# Nanobody design against an exonuclease domain-containing protein

The target was an exonuclease domain-containing protein from a bony vertebrate (Euteleostomi), possibly a single domain of a longer chain.

Target sequence: MAGSREVVAMDCEMVGLGPLRESGLARCSLVNVYGAVLYDKFIRPEGEITDYRTRVSGVTPQHMVGATPFAVARLEVPFPSSPTAAEL

Starting nanobody (VHH): QVQLVESGGGLVQAGGSLTLSCVASGRTDSINIMGWFRQAPGKEREFVAAIVWVTGSPNYADSVKGRFTISRDDAKNTVYLQMNSLKPEETAVYYCAALTYERSGSGWEWVLYWGQGTQVTVSS

Predicted complex (target, then binder):
């Protein structure tokens, strides 16, 4: 009874935070091979956004209205660059 | 592996309602998102609805907003799709899907598992 399985691509957009414009996560999406969007949320990063990087990121101040807090987004979707404590 | 079993499909008249269920088994603790897709004859499989498992945050295709509701029962590893005000063009095979984040070799990958599908037929 096993159905097919497929790999899904994760795509993230970053903005600049604080006085040094350090990168912070502002959007995360998960899209399958057919282009279906399984998850797509604008994320309110922790810290002050000082550079939206809109030409590259596509993120604008309007997107931050009602955006998912970073702590919630991290709970919903583990990010590939950081292992979670449950995985160790 | 994750195994998905759909149920609740059948024949219903236009304007009617139907609830689909999907039970997940196997490595269910790796599931992040569950959802529903549908495929009508001669068409591509299309997204219907999904729910983030931890928070219950839903997402819907524009064509079903306000008429369909996705929900979950955490204790039963079950996702539901309540379909109201059904239209004949919603006749399709409805597939359950589960999105997992799994270790694969030296890395991690997002993997989408599919059920076998359940037929929904909406007659006029």
């Amino acid at each position: 009874m096993a159905g097919s399985r497929e790999v899904v691509a994760m795509d993230c957009e970053m903005v600049g935070l604080g006085p040094l414009r350090e990168s912070g996560l502002a959007r995360c999406s998960l899209v399958n091979v057919y282009g279906a969007v399984l998850y797509d949320k604008f994320i309110r990063p922790e810290g002050e956004i000082t550079d939206y990087r809109t030409r590259v990121s596509g993120v604008t101040p309007q997107h931050m209205v009602g955006a998912t807090p970073f702590a919630v987004a991290r709970l919903e979707v583990p990010f590939p660059s950081s292992p979670t404590a449950a995985e160790l | 592996q994750v195994q998905l079993v759909e149920s609740g499909g059948g024949l219903v008249q236009a304007g009617g309602s139907l609830t689909l269920s999907c039970v997940a088994s196997g490595r269910t603790d790796s599931i992040n998102i569950m959802g529903w897709f549908r495929q009508a004859p001669g068409k591509e499989r299309e997204f219907v609805a999904a729910i983030v498992w931890v928070t219950g945050s839903p997402n819907y295709a524009d064509s079903v907003k306000g008429r369909f509701t996705i929900s979950r029962d955490d204790a039963k590893n079950t996702v539901y799709l309540q379909m109201n005000s059904l239209k004949p063009e919603e006749t399709a095979v409805y597939y359950c899907a589960a999105l997992t984040y799994e270790r694969s070799g030296s890395g991690w990958e997002w993997v989408l598992y599919w059920g076998q599908g359940t037929q929904v037929t909406v007659s006029s």

The target site took in a loop near the N-terminus (R5 to M10), strand residues L30, L38, Y39 and K41, and a stretch from helical L75 and E76 into the loop at P78. Numbering runs sequentially along each chain, with no antibody scheme, and all mutations are in the nanobody. Every structure and outcome here came from computational prediction and assessment of the interface, not from measurement. Each variant was built on, and compared with, the best design so far, called the incumbent.

## 1. V54F

V54F ranked worse. In CDR2, V54 had only grazed target L75, and with phenylalanine the complex could not be modelled with confidence. The ring may have been too bulky for this edge of the site.

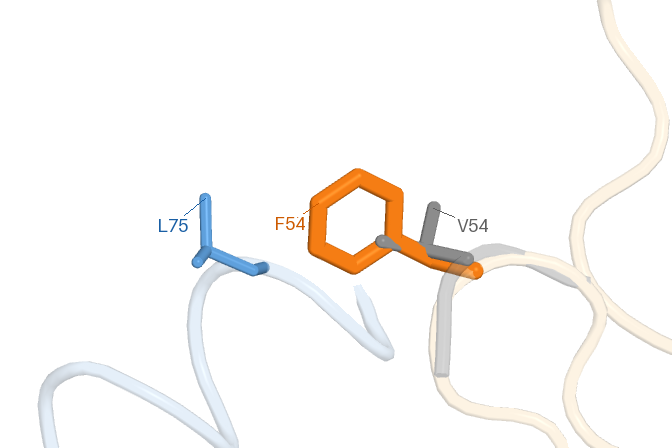
V54F beside target L75, with the old side chain in gray, the new one in orange and target residues in blue. Here and below, any dashes link polar atoms that lie close in one sampled model; some don't hold up in repeat predictions, and the text doesn't count them.

## 2. T55S, S57E, L99A

Together, T55S, S57E and L99A weakened predicted binding. In CDR2, T55 had hydrogen-bonded to target E76 and S57 to target K41, while L99 in CDR3 lay against target V8, L30 and L38. No reliable pose emerged. Alanine would cover little of that hydrophobic patch, but the loss could not be assigned to one mutation.

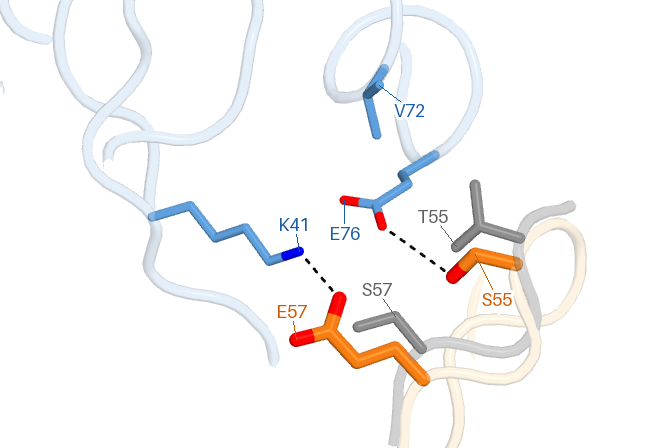
S57E and T55S with target K41, V72 and E76.

## 3. W110Y

W110Y ranked better and became the incumbent. This CDR3 residue made a main-chain hydrogen bond with target V8 and nestled among V8, M10, L30, V77 and P78. Tyrosine kept all of that except the V77 contact and added a hydrogen bond to the P78 backbone. A ring for the hydrophobic surface and a hydroxyl for its polar rim probably explained the gain, which came even though nanobody N32 lost its bond to the backbone of target E76.

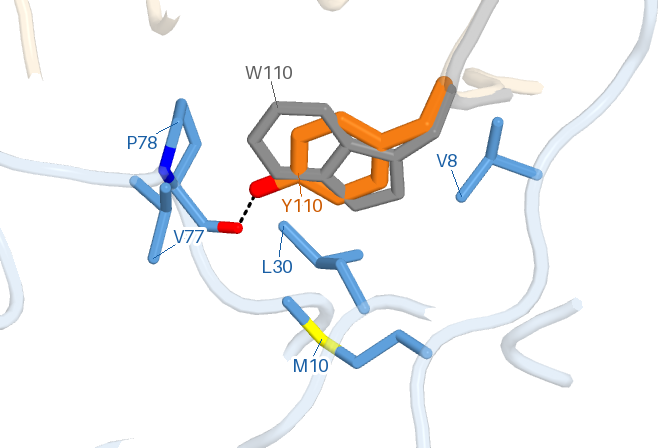
W110Y among target V8, M10, L30, V77 and P78.

## 4. V54L, L112Q, Y113P

Predicted binding was weaker with V54L, L112Q and Y113P. L54 made fuller contact with target L75. In CDR3, Q112 kept the main-chain bond to target E6 and hydrogen-bonded to target N32, but gave up leucine's packing against E6, V8, N32 and L38. P113 hardly reached target R5, where tyrosine had rested, and nanobody E109 lost its salt bridge to that arginine. The CDR3 losses plausibly outweighed the new contacts.

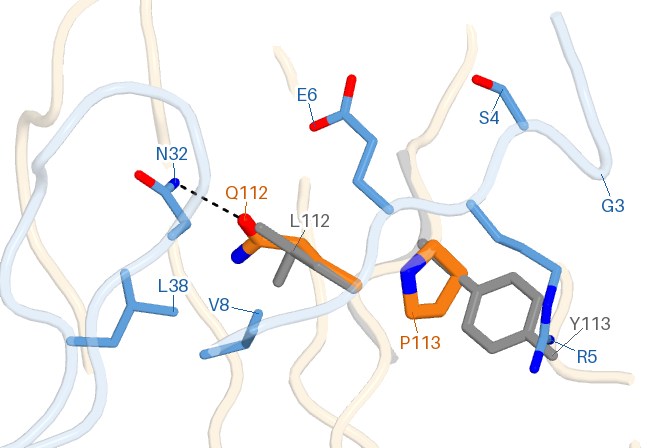
L112Q and Y113P with target R5, E6, V8, N32 and L38.

## 5. I33L, E109S, Y110I

The variant carrying I33L, E109S and Y110I ranked far worse, and its placement on the target was uncertain. I33 in CDR1 had leaned on target Y39. Serine removed the charge that paired with target R5, and isoleucine lacked the ring and hydroxyl of Y110. Any of these could have contributed.

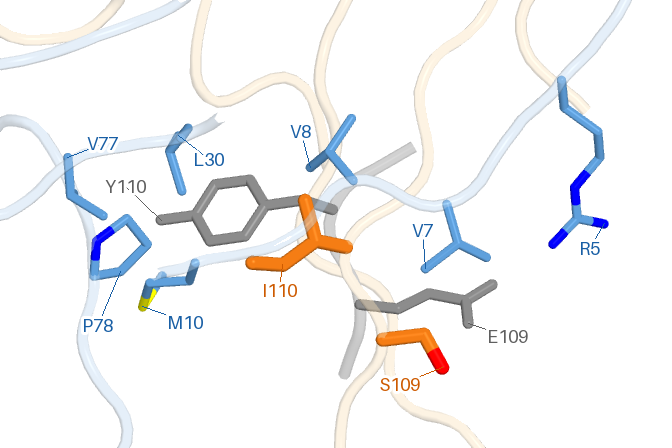
Y110I and E109S with target R5, V8, M10, L30 and P78.

## 6. I33F

I33F alone made predicted binding far weaker. Isoleucine had sat against target Y39, whereas phenylalanine yielded no trustworthy complex. The likely reading was that this position had too little room for an aromatic ring.

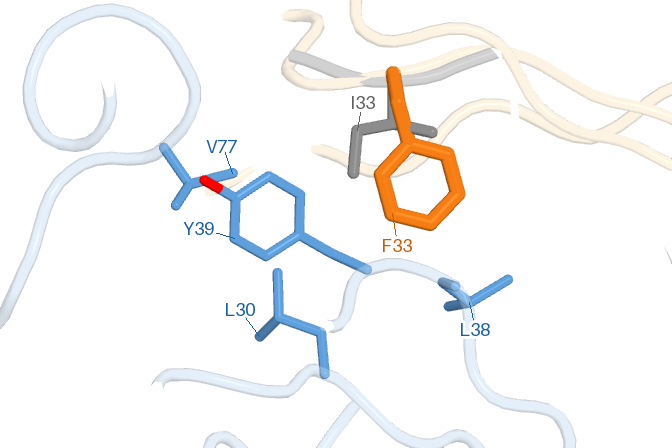
I33F near target L30, L38, Y39 and V77, with the variant laid onto the earlier design's pose.

## 7. Y110L

Y110L ranked far below the incumbent, with no dependable pose. Leucine is hydrophobic enough for target V8, M10 and L30, but it is shorter than tyrosine and its side chain cannot hydrogen-bond to the P78 backbone. Since tryptophan had also served here, a large, flat ring seemed to matter more than hydrophobicity alone.

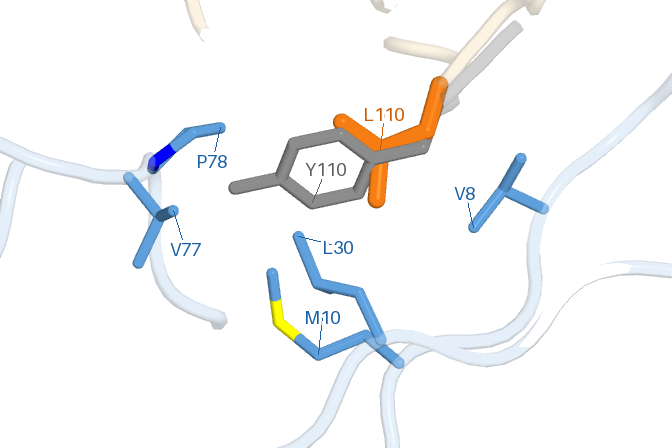
Y110L with target V8, M10, L30, V77 and P78.

## 8. L99F, L112M

Pairing L99F with L112M gave a worse ranking. Both CDR3 leucines had touched target V8 and L38, and the prediction did not settle on a binding mode once they were replaced. Crowding of that shared patch was possible, though this variant could not separate the two mutations.

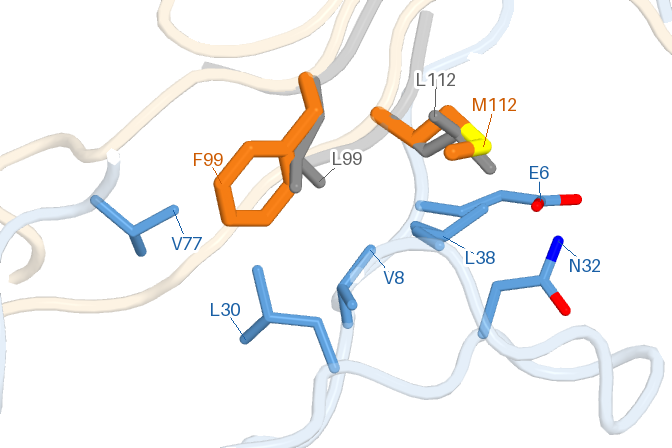
L112M and L99F with target E6, V8, L30, N32 and L38.

## 9. I33V

I33V left predicted binding about the same. Valine kept the contact with target Y39 and also touched L38. Small shifts elsewhere appeared to cancel: nanobody N32 regained its bond to the target E76 backbone, for example, while L99 slipped off target L38. A compact, β-branched side chain seemed sufficient, but the incumbent kept I33.

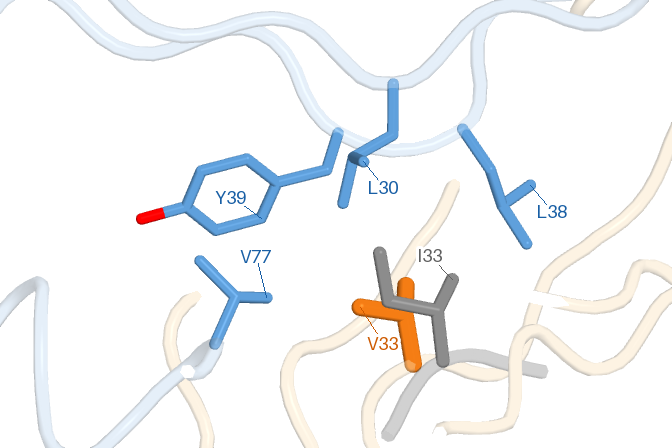
I33V with target L30, L38, Y39 and V77.

## 10. V52L, S57I, N59L

The CDR2 mutations V52L, S57I and N59L together ranked far worse. V52 had rested on target Y39 and E76, S57 had hydrogen-bonded to target K41, and N59 to the backbone of target V37. The variant had no credible docked structure. Aliphatic side chains could make neither bond, a plausible cause, although the altered shape at 52 may also have mattered.

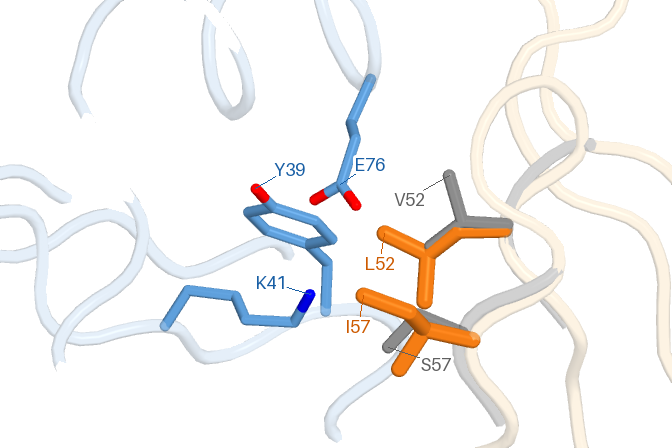
V52L and S57I near target Y39, K41 and E76, with the variant laid onto the earlier design's pose.

## 11. L112M

On its own, L112M made predicted binding far stronger and was carried forward. Methionine kept the main-chain bond to target E6 and the packing on E6, V8 and L38. Its contact with target N32 lapsed, as did that of V111 with target R5, so the contacts did not explain the gain. A flexible, nonpolar chain may simply have fitted better. The result also pointed to L99F, alone or in combination, as the liability in variant 8.

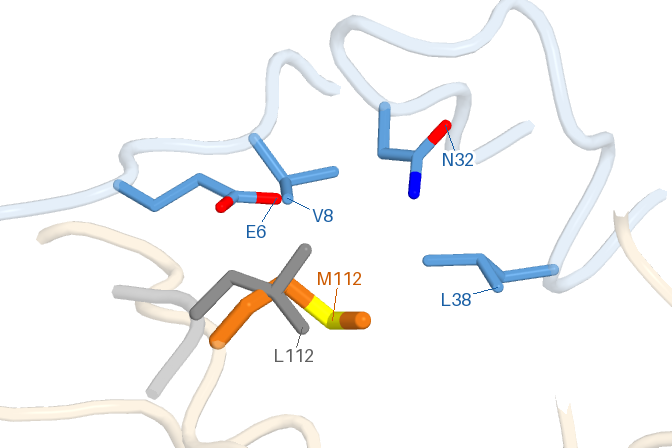
L112M with target E6, V8, N32 and L38.

## 12. W108I

W108I ranked far worse. This CDR3 tryptophan had made no lasting contact with the target, whereas isoleucine reached target P78, F79 and P80. However, Y110 traded its packing on P78 for V77, and E109 came away from target V7. The tryptophan may have supported the loop's shape, and the added contacts did not make up for replacing it.

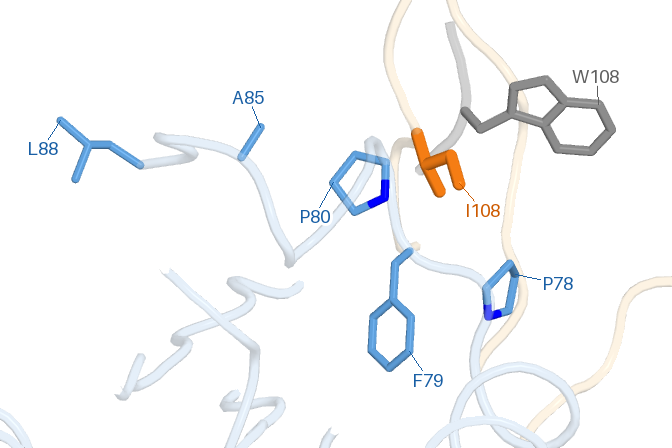
W108I with target P78, F79, P80, A85 and L88.

## 13. N32M, Y110H

With N32M and Y110H, predicted binding was far weaker. In CDR1, methionine settled against target V77 and P78, which asparagine had only brushed. Histidine held the main-chain bond to target V8 and still touched M10 and L30, but lost the packing on V8 and P78 and the bond to the P78 backbone. The smaller, more polar ring was the likelier culprit, though it was not tested alone.

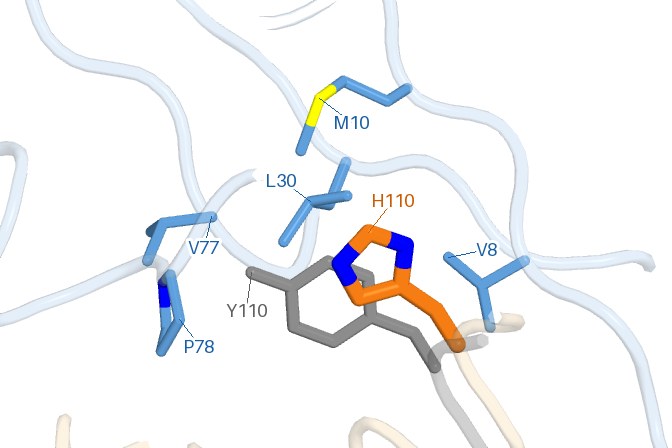
Y110H with target V8, M10, L30, V77 and P78.

## 14. N32D, S57T, E109P

Combining N32D, S57T and E109P produced a far worse ranking and no convincing pose. Aspartate put a negative charge near target E76, and threonine added a branch to the residue that bonded with target K41. Proline removed the salt bridge to target R5 and constrained the backbone next to Y110. Their separate effects remained unknown.

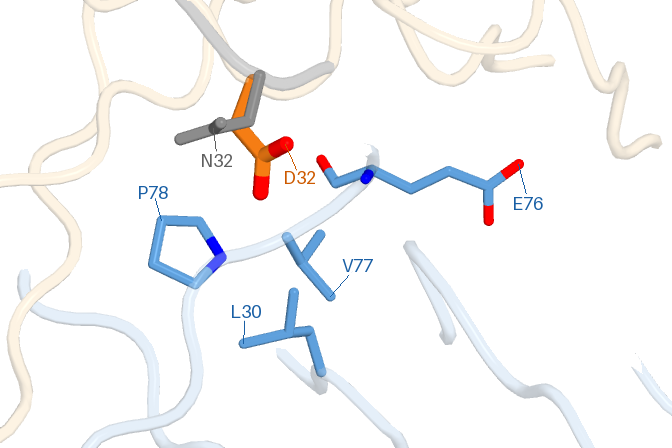
N32D near target L30, E76, V77 and P78, with the variant laid onto the earlier design's pose.

## 15. V54I, R103M, M112N

V54I, R103M and M112N as a set ranked far worse. I54 stayed at the fringe of target L75, and M103 in CDR3 lost arginine's faint contact with target R5. N112 retained the main-chain bond to target E6 and the contact with L38, but no longer packed on E6 or V8. As with glutamine, an amide probably suited this largely nonpolar spot poorly, despite new contacts from nearby residues to target G3 and R5.

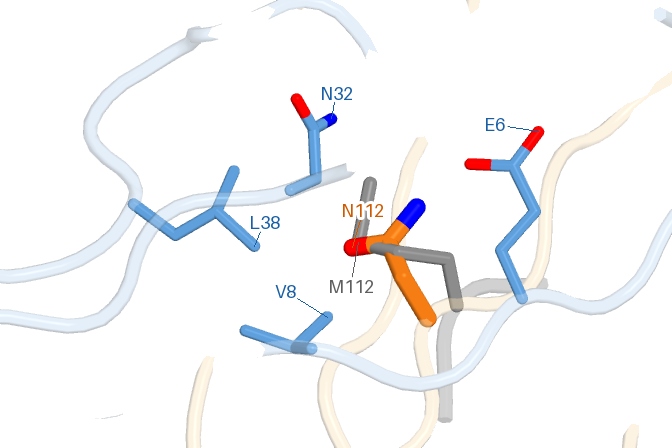
M112N with target E6, V8, N32 and L38.

## 16. V52I, T55S

V52I with T55S strengthened predicted binding, giving a new incumbent. I52 still lay against target Y39 and E76, and S55 preserved the hydrogen bond to E76. Around them, V54 closed onto target L75, framework F37 met target Y34, and nanobody N32 bonded to the target E76 backbone, although S57 lost its bond to target K41. Adding a carbon at 52 and removing one at 55 may have seated CDR2 better, but neither mutation could be credited alone.

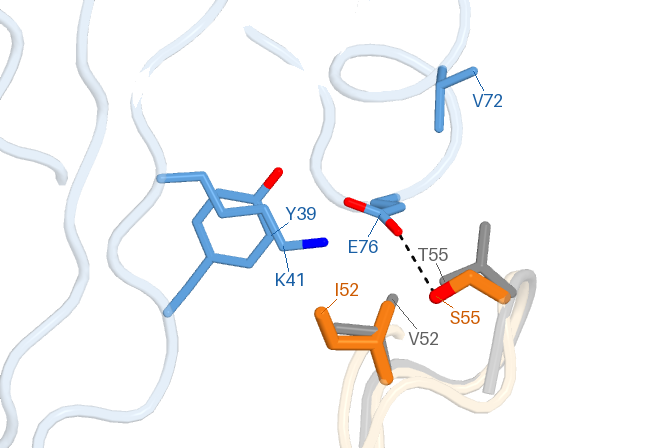
V52I and T55S with target Y39, K41, V72 and E76.

## 17. N32R, S57Q, E109D

The variant with N32R, S57Q and E109D ranked better, and all three were kept. R32 exchanged the bond to the target E76 backbone for packing on P78. Q57 restored the hydrogen bond to target K41, perhaps through its longer reach. D109 maintained both the salt bridge to target R5 and the contact with V7. The recovered K41 bond was a plausible source of the gain, though no variant isolated it.

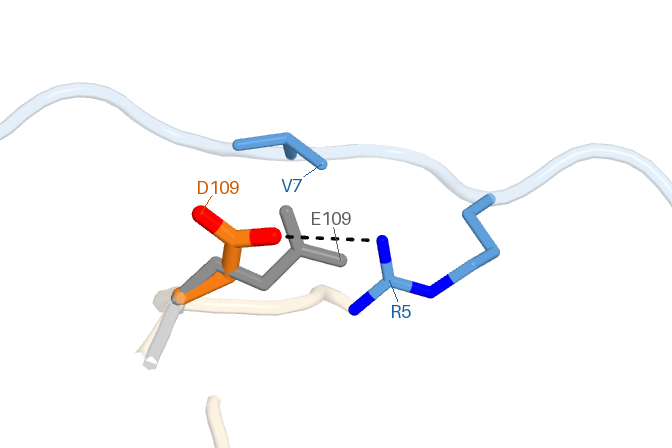
E109D with target R5 and V7.

## 18. Y110E

Y110E made predicted binding far weaker, and the complex could no longer be placed reliably. Tyrosine had covered target V8, M10, L30, V77 and P78. Glutamate offered no ring and would have buried a charge among these nonpolar residues, probably at a high cost.

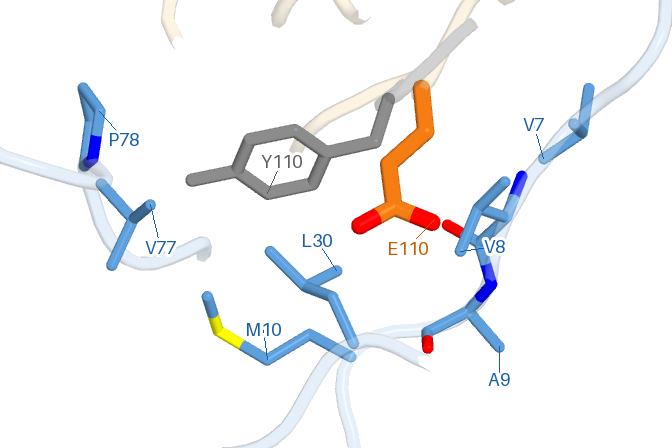
Y110E near target V8, M10, L30, V77 and P78, with the variant laid onto the earlier design's pose.

## The best design

Variant 17 was the best overall. It ranked far better than the starting nanobody, had a confidently predicted interface, and carried N32R, V52I, T55S, S57Q, E109D, W110Y and L112M.

Final sequence: QVQLVESGGGLVQAGGSLTLSCVASGRTDSIRIMGWFRQAPGKEREFVAAIIWVSGQPNYADSVKGRFTISRDDAKNTVYLQMNSLKPEETAVYYCAALTYERSGSGWDYVMYWGQGTQVTVSS

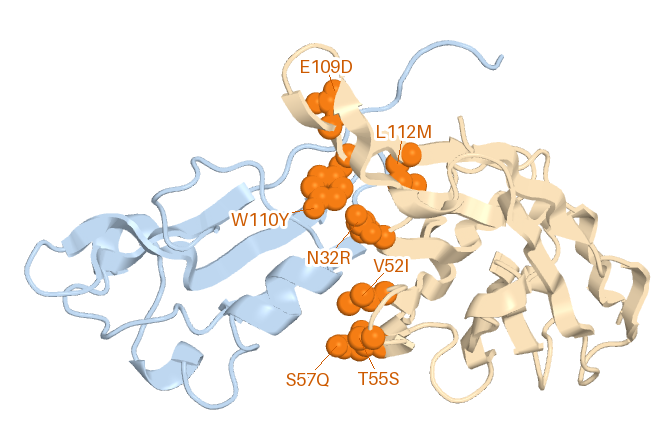
The whole final complex, with the target in pale blue, the nanobody in pale orange and side chains that differ from the start as orange spheres.

## What this target wants from a binder

The predictions favored a CDR3 that paired its backbone with target E6 and V8 and covered the adjoining hydrophobic surface. Nanobody position 110 did best with tyrosine, spanning target V8, M10, L30, V77 and P78 and bonding to the P78 backbone. Methionine was preferred at 112, with leucine retained at 99. Acidic residues at 102 and 109 paired with target R5.

Beyond CDR3, the favored designs had compact, β-branched residues at 33 and 52 against target Y39, a small hydroxyl side chain at 55 for target E76, and a neutral polar residue at 57 for target K41. The best design also rested R32 on target P78 and framework F37, R45 and F47 on the loop holding target Y34 and A36.

Single mutations argued against phenylalanine at 33 or 54, leucine or glutamate at 110, and replacing W108 with isoleucine, even though that added contacts. Combined mutations suggested, less firmly, avoiding alanine or phenylalanine at 99, histidine or isoleucine at 110, amides at 112, and loss of the negative charge at 109.